# Fitting a helical minibinder to a surface of loops

Loops pose an awkward chemical problem for a binder. They mix nonpolar side chains with exposed backbone amides and carbonyls, so covering the greasy patches risks stripping water from groups that need hydrogen bonds. The site here, on a MIP18 family-like domain-containing protein from Actinomycetes, consisted mostly of such loops.

Target sequence: MTENNPTDNVQRQRPENQTPEREALAFDVLEYMHDVIDPELGINVVDLGLVYDVWVEDRDGEDVAVINMTLTSPACPLTDVIEDQTQAALVGNGIVDKMDLEWVWLPPWGHHMITEDGREQLRALGFAV

Starting minibinder, 63 residues: PSELERWLEENGDEYFDTEIELLAELFGYSPEEYLERMERTPGAEEYARIIREYYEEYKRRRQ

Computed backbone of the complex, before any changes:
Amino acid sequence: MTENNPTDNVQRQRPENQTPEREALAFDVLEYMHDVIDPELGINVVDLGLVYDVWVEDRDGEDVAVINMTLTSPACPLTDVIEDQTQAALVGNGIVDKMDLEWVWLPPWGHHMITEDGREQLRALGFAV
Amino acid sequence: PSELERWLEENGDEYFDTEIELLAELFGYSPEEYLERMERTPGAEEYARIIREYYEEYKRRRQ
């Protein structure tokens, strides 16, 4: 078995008592995640509802963005592409010092998670969302 | 039972009614092809096995 077991929830837990500064940085991280594009749909991962949680941790004096996110399917072979885009969007733009992207598979992604902007884009492509 | 199994016991019929066909449509696969690809994905083998088990039971009930 690999280190990722999608049949049980293995995601890290958001720390308690986040400061307002860390919450603000986490919102900035989420905003920059709109630059990360699902390569199969051409729509950003936030509008597809693929980002389940984001927070920032201090690890040895560095800001580390922790991202819990999923794909429309665990069968999707594009984790490396999304990881590379996320690194560029967050670390490459200087938002945080490091990122720690954790793939989570529970709950399974569903169409109800898509934002209204995401639905508009999918409807323009012909999907009945 | 695993967390996935518990989730499917509560949500599986709705998931199979709505989401698996949408996911297959997004990727251009039949639901069967979608499941077969999932079964071959490293790290997702147990996930896929459980999904198929519940899906086959779901299909049997709907005949």
């Amino acid at each position: 078995m690999t280190e990722n077991n999608p049949t049980d929830n293995v995601q890290r837990q958001r720390p308690e008592n986040q400061t307002p500064e860390r919450e603000a940085l986490a919102f900035d991280v989420l905003e920059y995640m709109h630059d990360v594009i699902d390569p199969e749909l051409g729509i950003n991962v936030v509008d597809l509802g693929l980002v389940y949680d984001v927070w920032v941790e201090d690890r040895d004096g560095e800001d580390v963005a922790v991202i819990n996110m999923t794909l429309t399917s665990p069968a999707c072979p594009l984790t490396d592409v999304i990881e590379d885009q996320t690194q560029a969007a967050l670390v490459g733009n200087g938002i945080v010092d490091k990122m720690d992207l954790e793939w989570v598979w529970l709950p399974p992604w569903g169409h109800h998670m898509i934002t209204e902007d995401g639905r508009e884009q999918l409807r323009a492509l012909g999907f009945a969302v | 039972p695993s967390e996935l199994e518990r989730w499917l016991e509560e949500n599986g019929d709705e998931y199979f009614d709505t989401e698996i066909e949408l996911l297959a449509e997004l990727f251009g696969y039949s639901p069967e092809e979608y499941l077969e690809r999932m079964e071959r994905t490293p790290g997702a083998e147990e996930y896929a096995r459980i999904i198929r088990e519940y899906y086959e039971e779901y299909k049997r009930r709907r005949q």

All structures and binding effects were predicted by computation, with nothing measured experimentally. Each candidate carried a script-chosen replacement in the binder and was compared with the current lead, the best design up to that point.

## 1. F27H

F27H was predicted to boost binding and became the current lead. In the binder's first helix, phenylalanine had rested against target E40 and T72. Histidine hydrogen-bonded to both and touched target S73, while binder M38 reached target P74. A ring with polar nitrogens probably suited this carboxylate and these hydroxyls better.

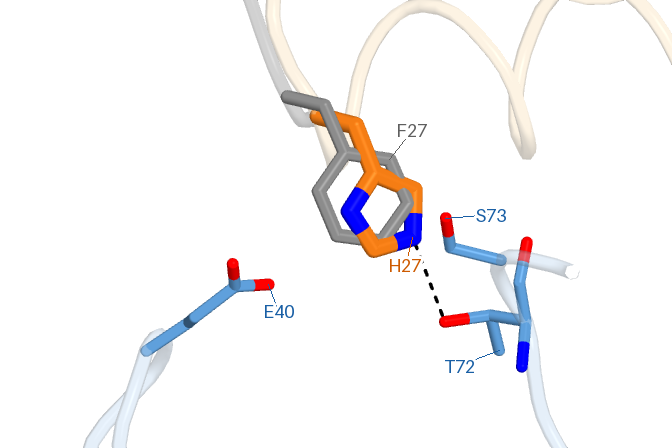
F27H, with the old side chain in gray, the new one in orange and target E40, T72 and S73 in blue. The close-ups each come from a single predicted structure, whose polar contacts are dashed; only those that persist from model to model count as bonds in the text.

## 2. Y15T

Y15T was predicted to be neutral and was not kept. The first-helix tyrosine had only grazed target P108 and W109, and threonine made no lasting contact. Contacts near the binder's N-terminus rearranged, but the ring itself apparently contributed little.

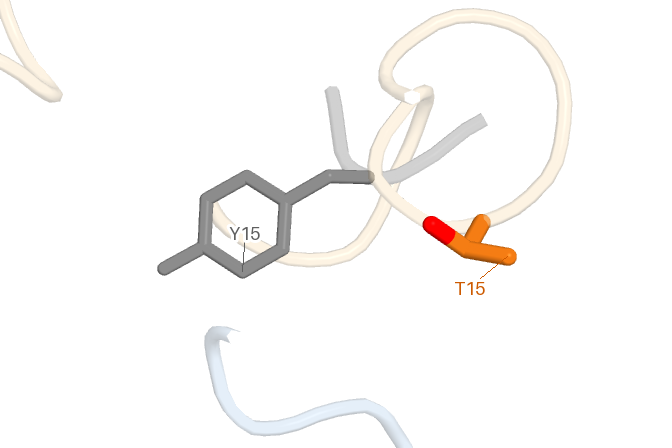
Y15T, with the old binder overlaid on the new pose and no target residue near enough to draw.

## 3. L26V

With L26V, predicted binding was weaker, so leucine stayed. It had reached from the first helix to target L41, W109 and F127, whereas valine lost W109. The shorter side chain probably filled this hydrophobic patch less completely, and valine is also less comfortable in a helix.

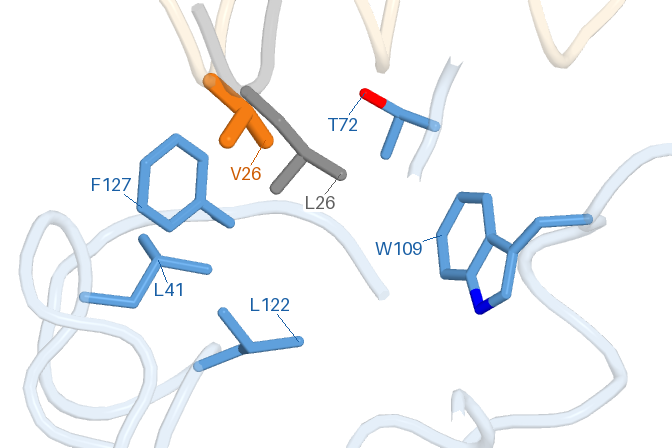
L26V among target L41, T72, W109, L122 and F127.

## 4. I50V

I50V ranked about level with the current lead, which stood. Isoleucine in the third helix had leaned on target T7, and valine just brushed it. That contact seemed to tolerate a small loss of bulk.

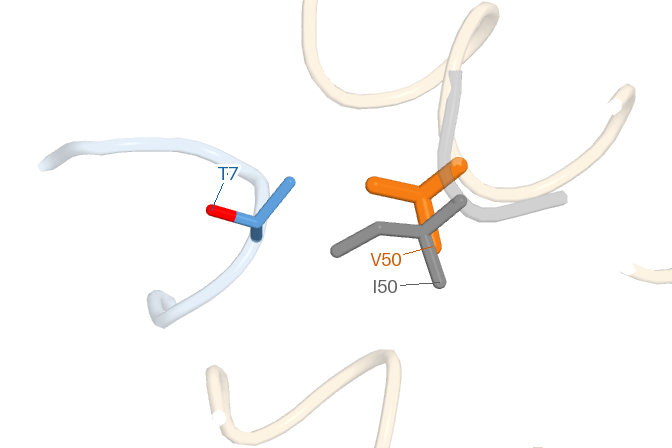
I50V beside target T7.

## 5. A44K

A44K left predicted binding essentially unchanged and was set aside. Alanine, in a binder loop, had no persistent partner, while lysine lay against target P6, P74 and W105. The added contacts brought no evident benefit, perhaps because restraining a flexible, charged side chain has its own cost.

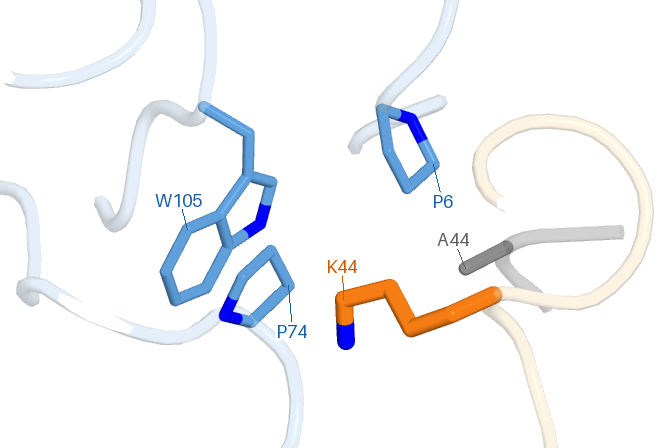
A44K with target P6, P74 and W105.

## 6. E25Q

E25Q was expected neither to help nor to hurt, and glutamate remained. Both side chains lay against target F127 from the first helix, suggesting that the negative charge mattered little there.

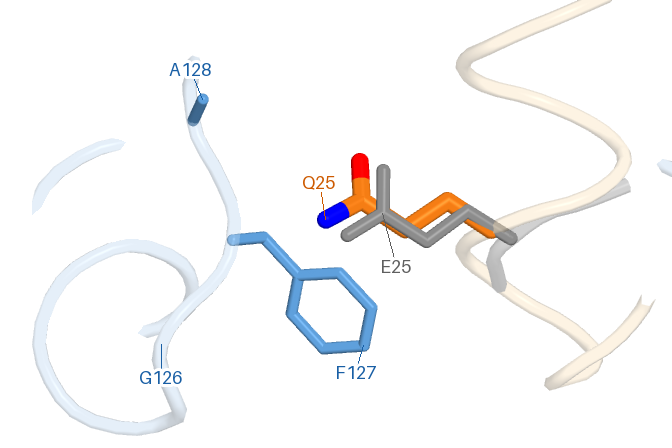
E25Q near target G126, F127 and A128.

## 7. L4Q

L4Q ranked lower and was dropped. At the start of the first helix, leucine had touched target T7 and L106, and its backbone had hydrogen-bonded to that of T7. The glutamine candidate could not be placed reliably on the target, so a loss of nonpolar contact was only a tentative explanation.

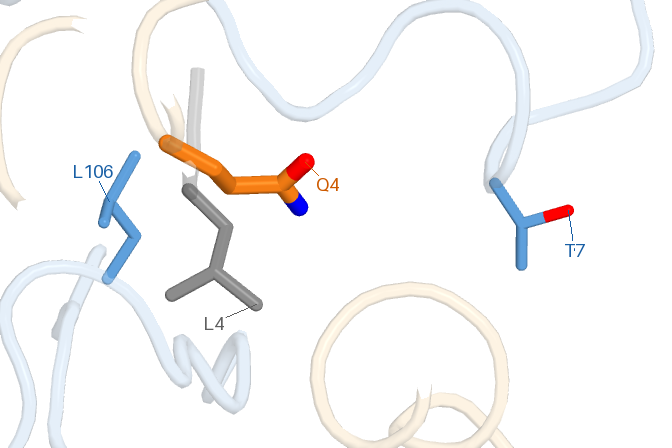
L4Q beside target T7 and L106.

## 8. L4G

L4G was predicted to diminish binding, and leucine was retained. Glycine scarcely reached target L106, binder positions 3 and 4 lost their backbone hydrogen bonds to target T7, and the binder shifted on the surface. Taken with the glutamine result, this suggested that leucine's nonpolar bulk helped anchor the end of the helix.

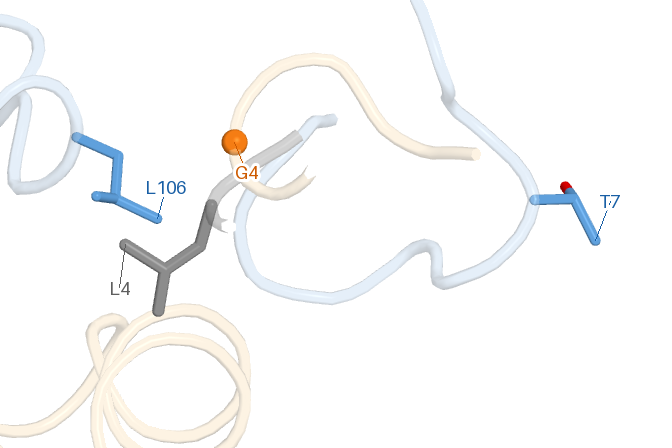
L4G with target T7 and L106.

## 9. H27L

H27L was predicted to be deleterious and was discarded. Leucine touched target T72 but gave up histidine's hydrogen bonds to target E40 and T72. Like the original phenylalanine, it offered these groups no polar partner, which probably explained the decline.

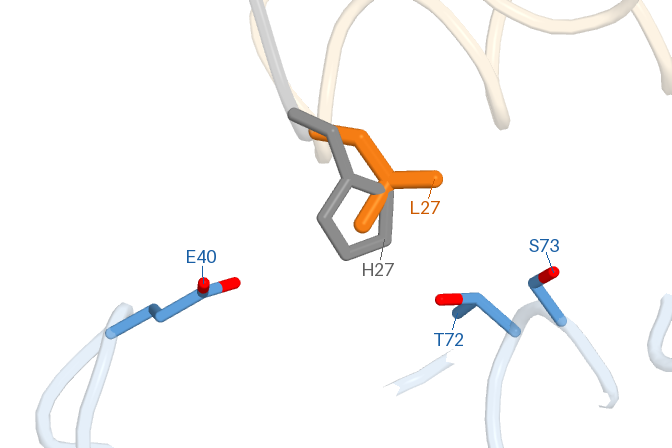
H27L facing target E40, T72 and S73.

## 10. L23K

L23K was expected to hurt binding and was not adopted. Lysine preserved the first-helix leucine's contacts with target T72 and W109 and added hydrogen bonds to their backbones. Those bonds may not have repaid the cost of pulling a charged group out of water.

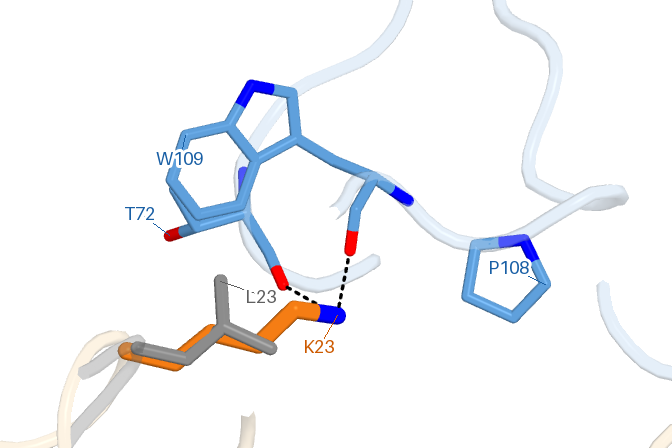
L23K among target T72, P108 and W109.

## 11. E19Y

Predicted binding was weaker with E19Y, leaving the current lead in place. The first-helix glutamate had hydrogen-bonded to the backbone and side chain of target H111. Tyrosine still touched H111 but bonded to the backbone of target G110 instead, and binder L22 lost its H111 contact. A bulky phenol seemed a poor substitute for the carboxylate.

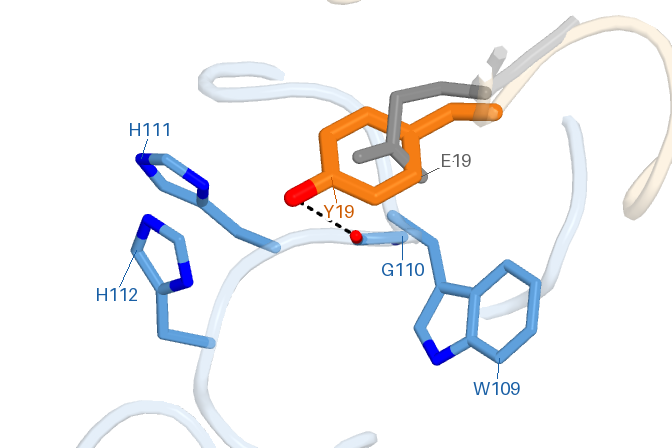
E19Y alongside target W109, G110, H111 and H112.

## 12. Y47L

Y47L was predicted to be neutral and was not carried forward. The third-helix tyrosine had met target P6 and T7, whereas leucine met P6 and W105. This position apparently did not require an aromatic ring.

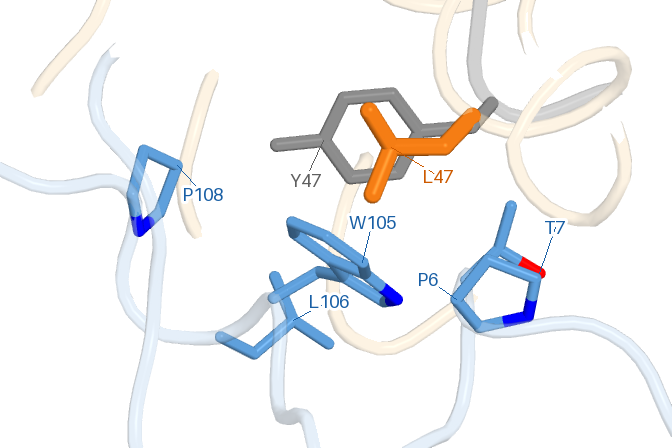
Y47L with target P6, T7, W105, L106 and P108.

## 13. E19F

E19F ranked below the current lead and was rejected. Phenylalanine found no consistent contact, giving up glutamate's hold on target G110 and H111. As with tyrosine, losing the hydrogen bonds to H111 was the likely cause.

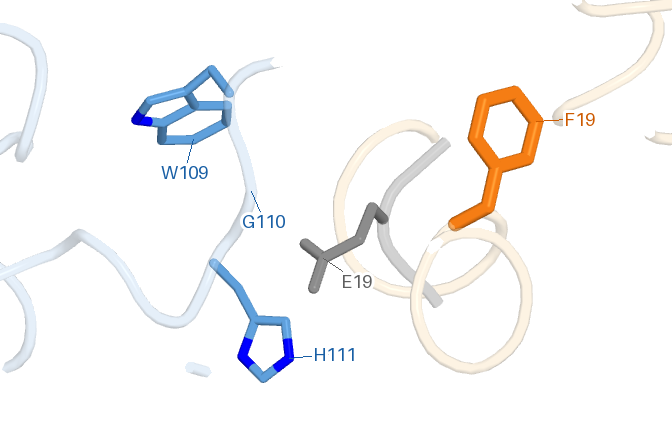
E19F near target W109, G110 and H111.

## 14. E19D

E19D was predicted to boost binding greatly, and it joined F27H in the current lead. Aspartate kept glutamate's contact with target G110 and its hydrogen bonds to the backbone and side chain of target H111. Elsewhere, binder E3 gained a hydrogen bond to the backbone of target N9, and binder W7 reached target P107.

Such similar local contacts did not explain the size of the gain. One methylene shorter, aspartate may have made the same bonds with less flexibility to surrender, or let the helix settle better.

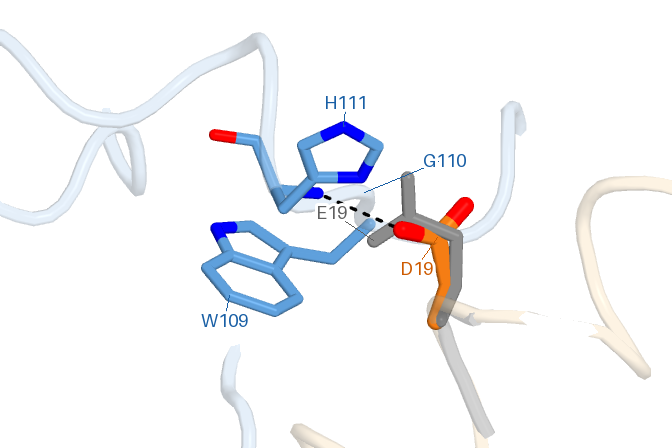
E19D beside target W109, G110 and H111.

## 15. Y15W

Y15W made little difference to predicted binding, so tyrosine stayed. Tryptophan maintained the contact with target P108 and added a hydrogen bond to the backbone of target W109. With threonine also neutral earlier, this position appeared tolerant of size.

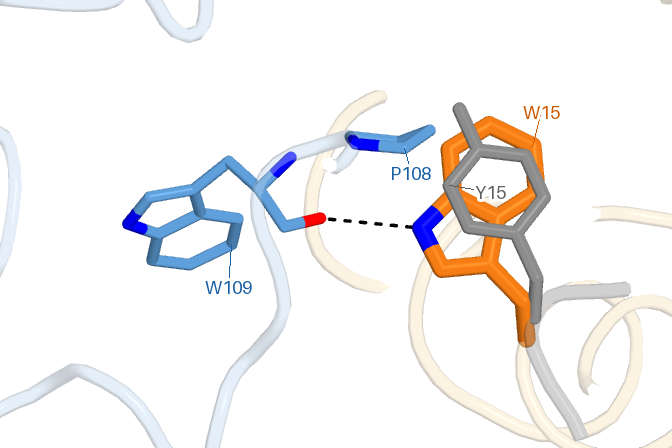
Y15W next to target P108 and W109.

## 16. H27L

H27L, now tried alongside binder D19, ranked far lower and was not kept. In the current lead, histidine hydrogen-bonded to the side chains of target E40 and T72 and the backbones of target T72 and S73. Leucine still touched T72 and S73 but made none of these bonds, and binder Y34 lost its bond to the T72 backbone. The penalty probably exceeded that in candidate 9 because there was a richer network to lose.

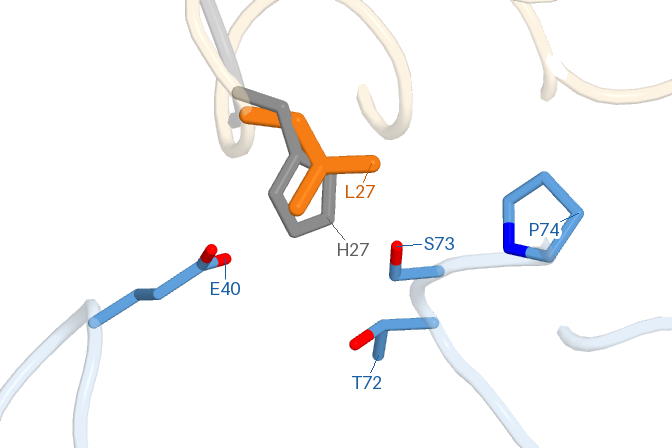
H27L among target E40, T72, S73 and P74.

## The resulting design

The best design overall was E19D+F27H. It ranked far higher than the start, and its interface was predicted with confidence.

Final sequence: PSELERWLEENGDEYFDTDIELLAELHGYSPEEYLERMERTPGAEEYARIIREYYEEYKRRRQ

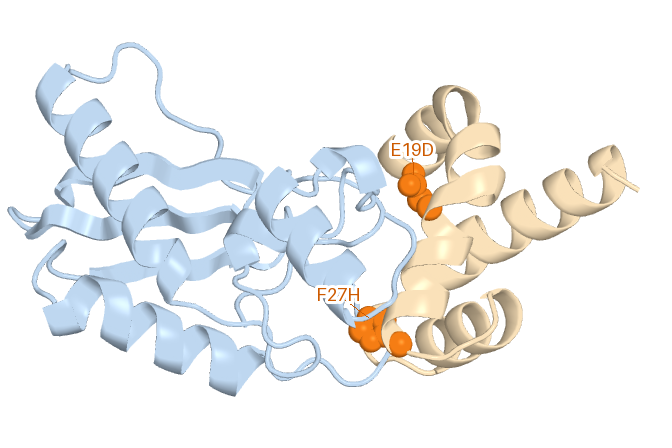
The final complex, with the target in pale blue, the binder in pale orange and the side chains changed by E19D+F27H as orange spheres.

## What this target wants from a binder

The predictions favored a first helix that combined compact polar groups with nonpolar anchors. At binder position 19, facing target G110 and H111, they preferred a short carboxylate: aspartate ranked well above glutamate, and aromatic rings below it. At binder position 27, they preferred histidine, which could hydrogen-bond with target E40, T72 and S73, over phenylalanine or leucine.

Leucine was favored at binder position 4 against target T7 and L106, at 23 against target T72 and W109, and at 26 against target L41, W109 and F127. Binder positions 15, 25, 44, 47 and 50 were indifferent to the replacements tried, even those that added contacts. The predictions argued against shrinking the anchors at 4 and 26, making position 4 polar, placing a positive charge at 23, or giving up the hydrogen bonds at 19 and 27.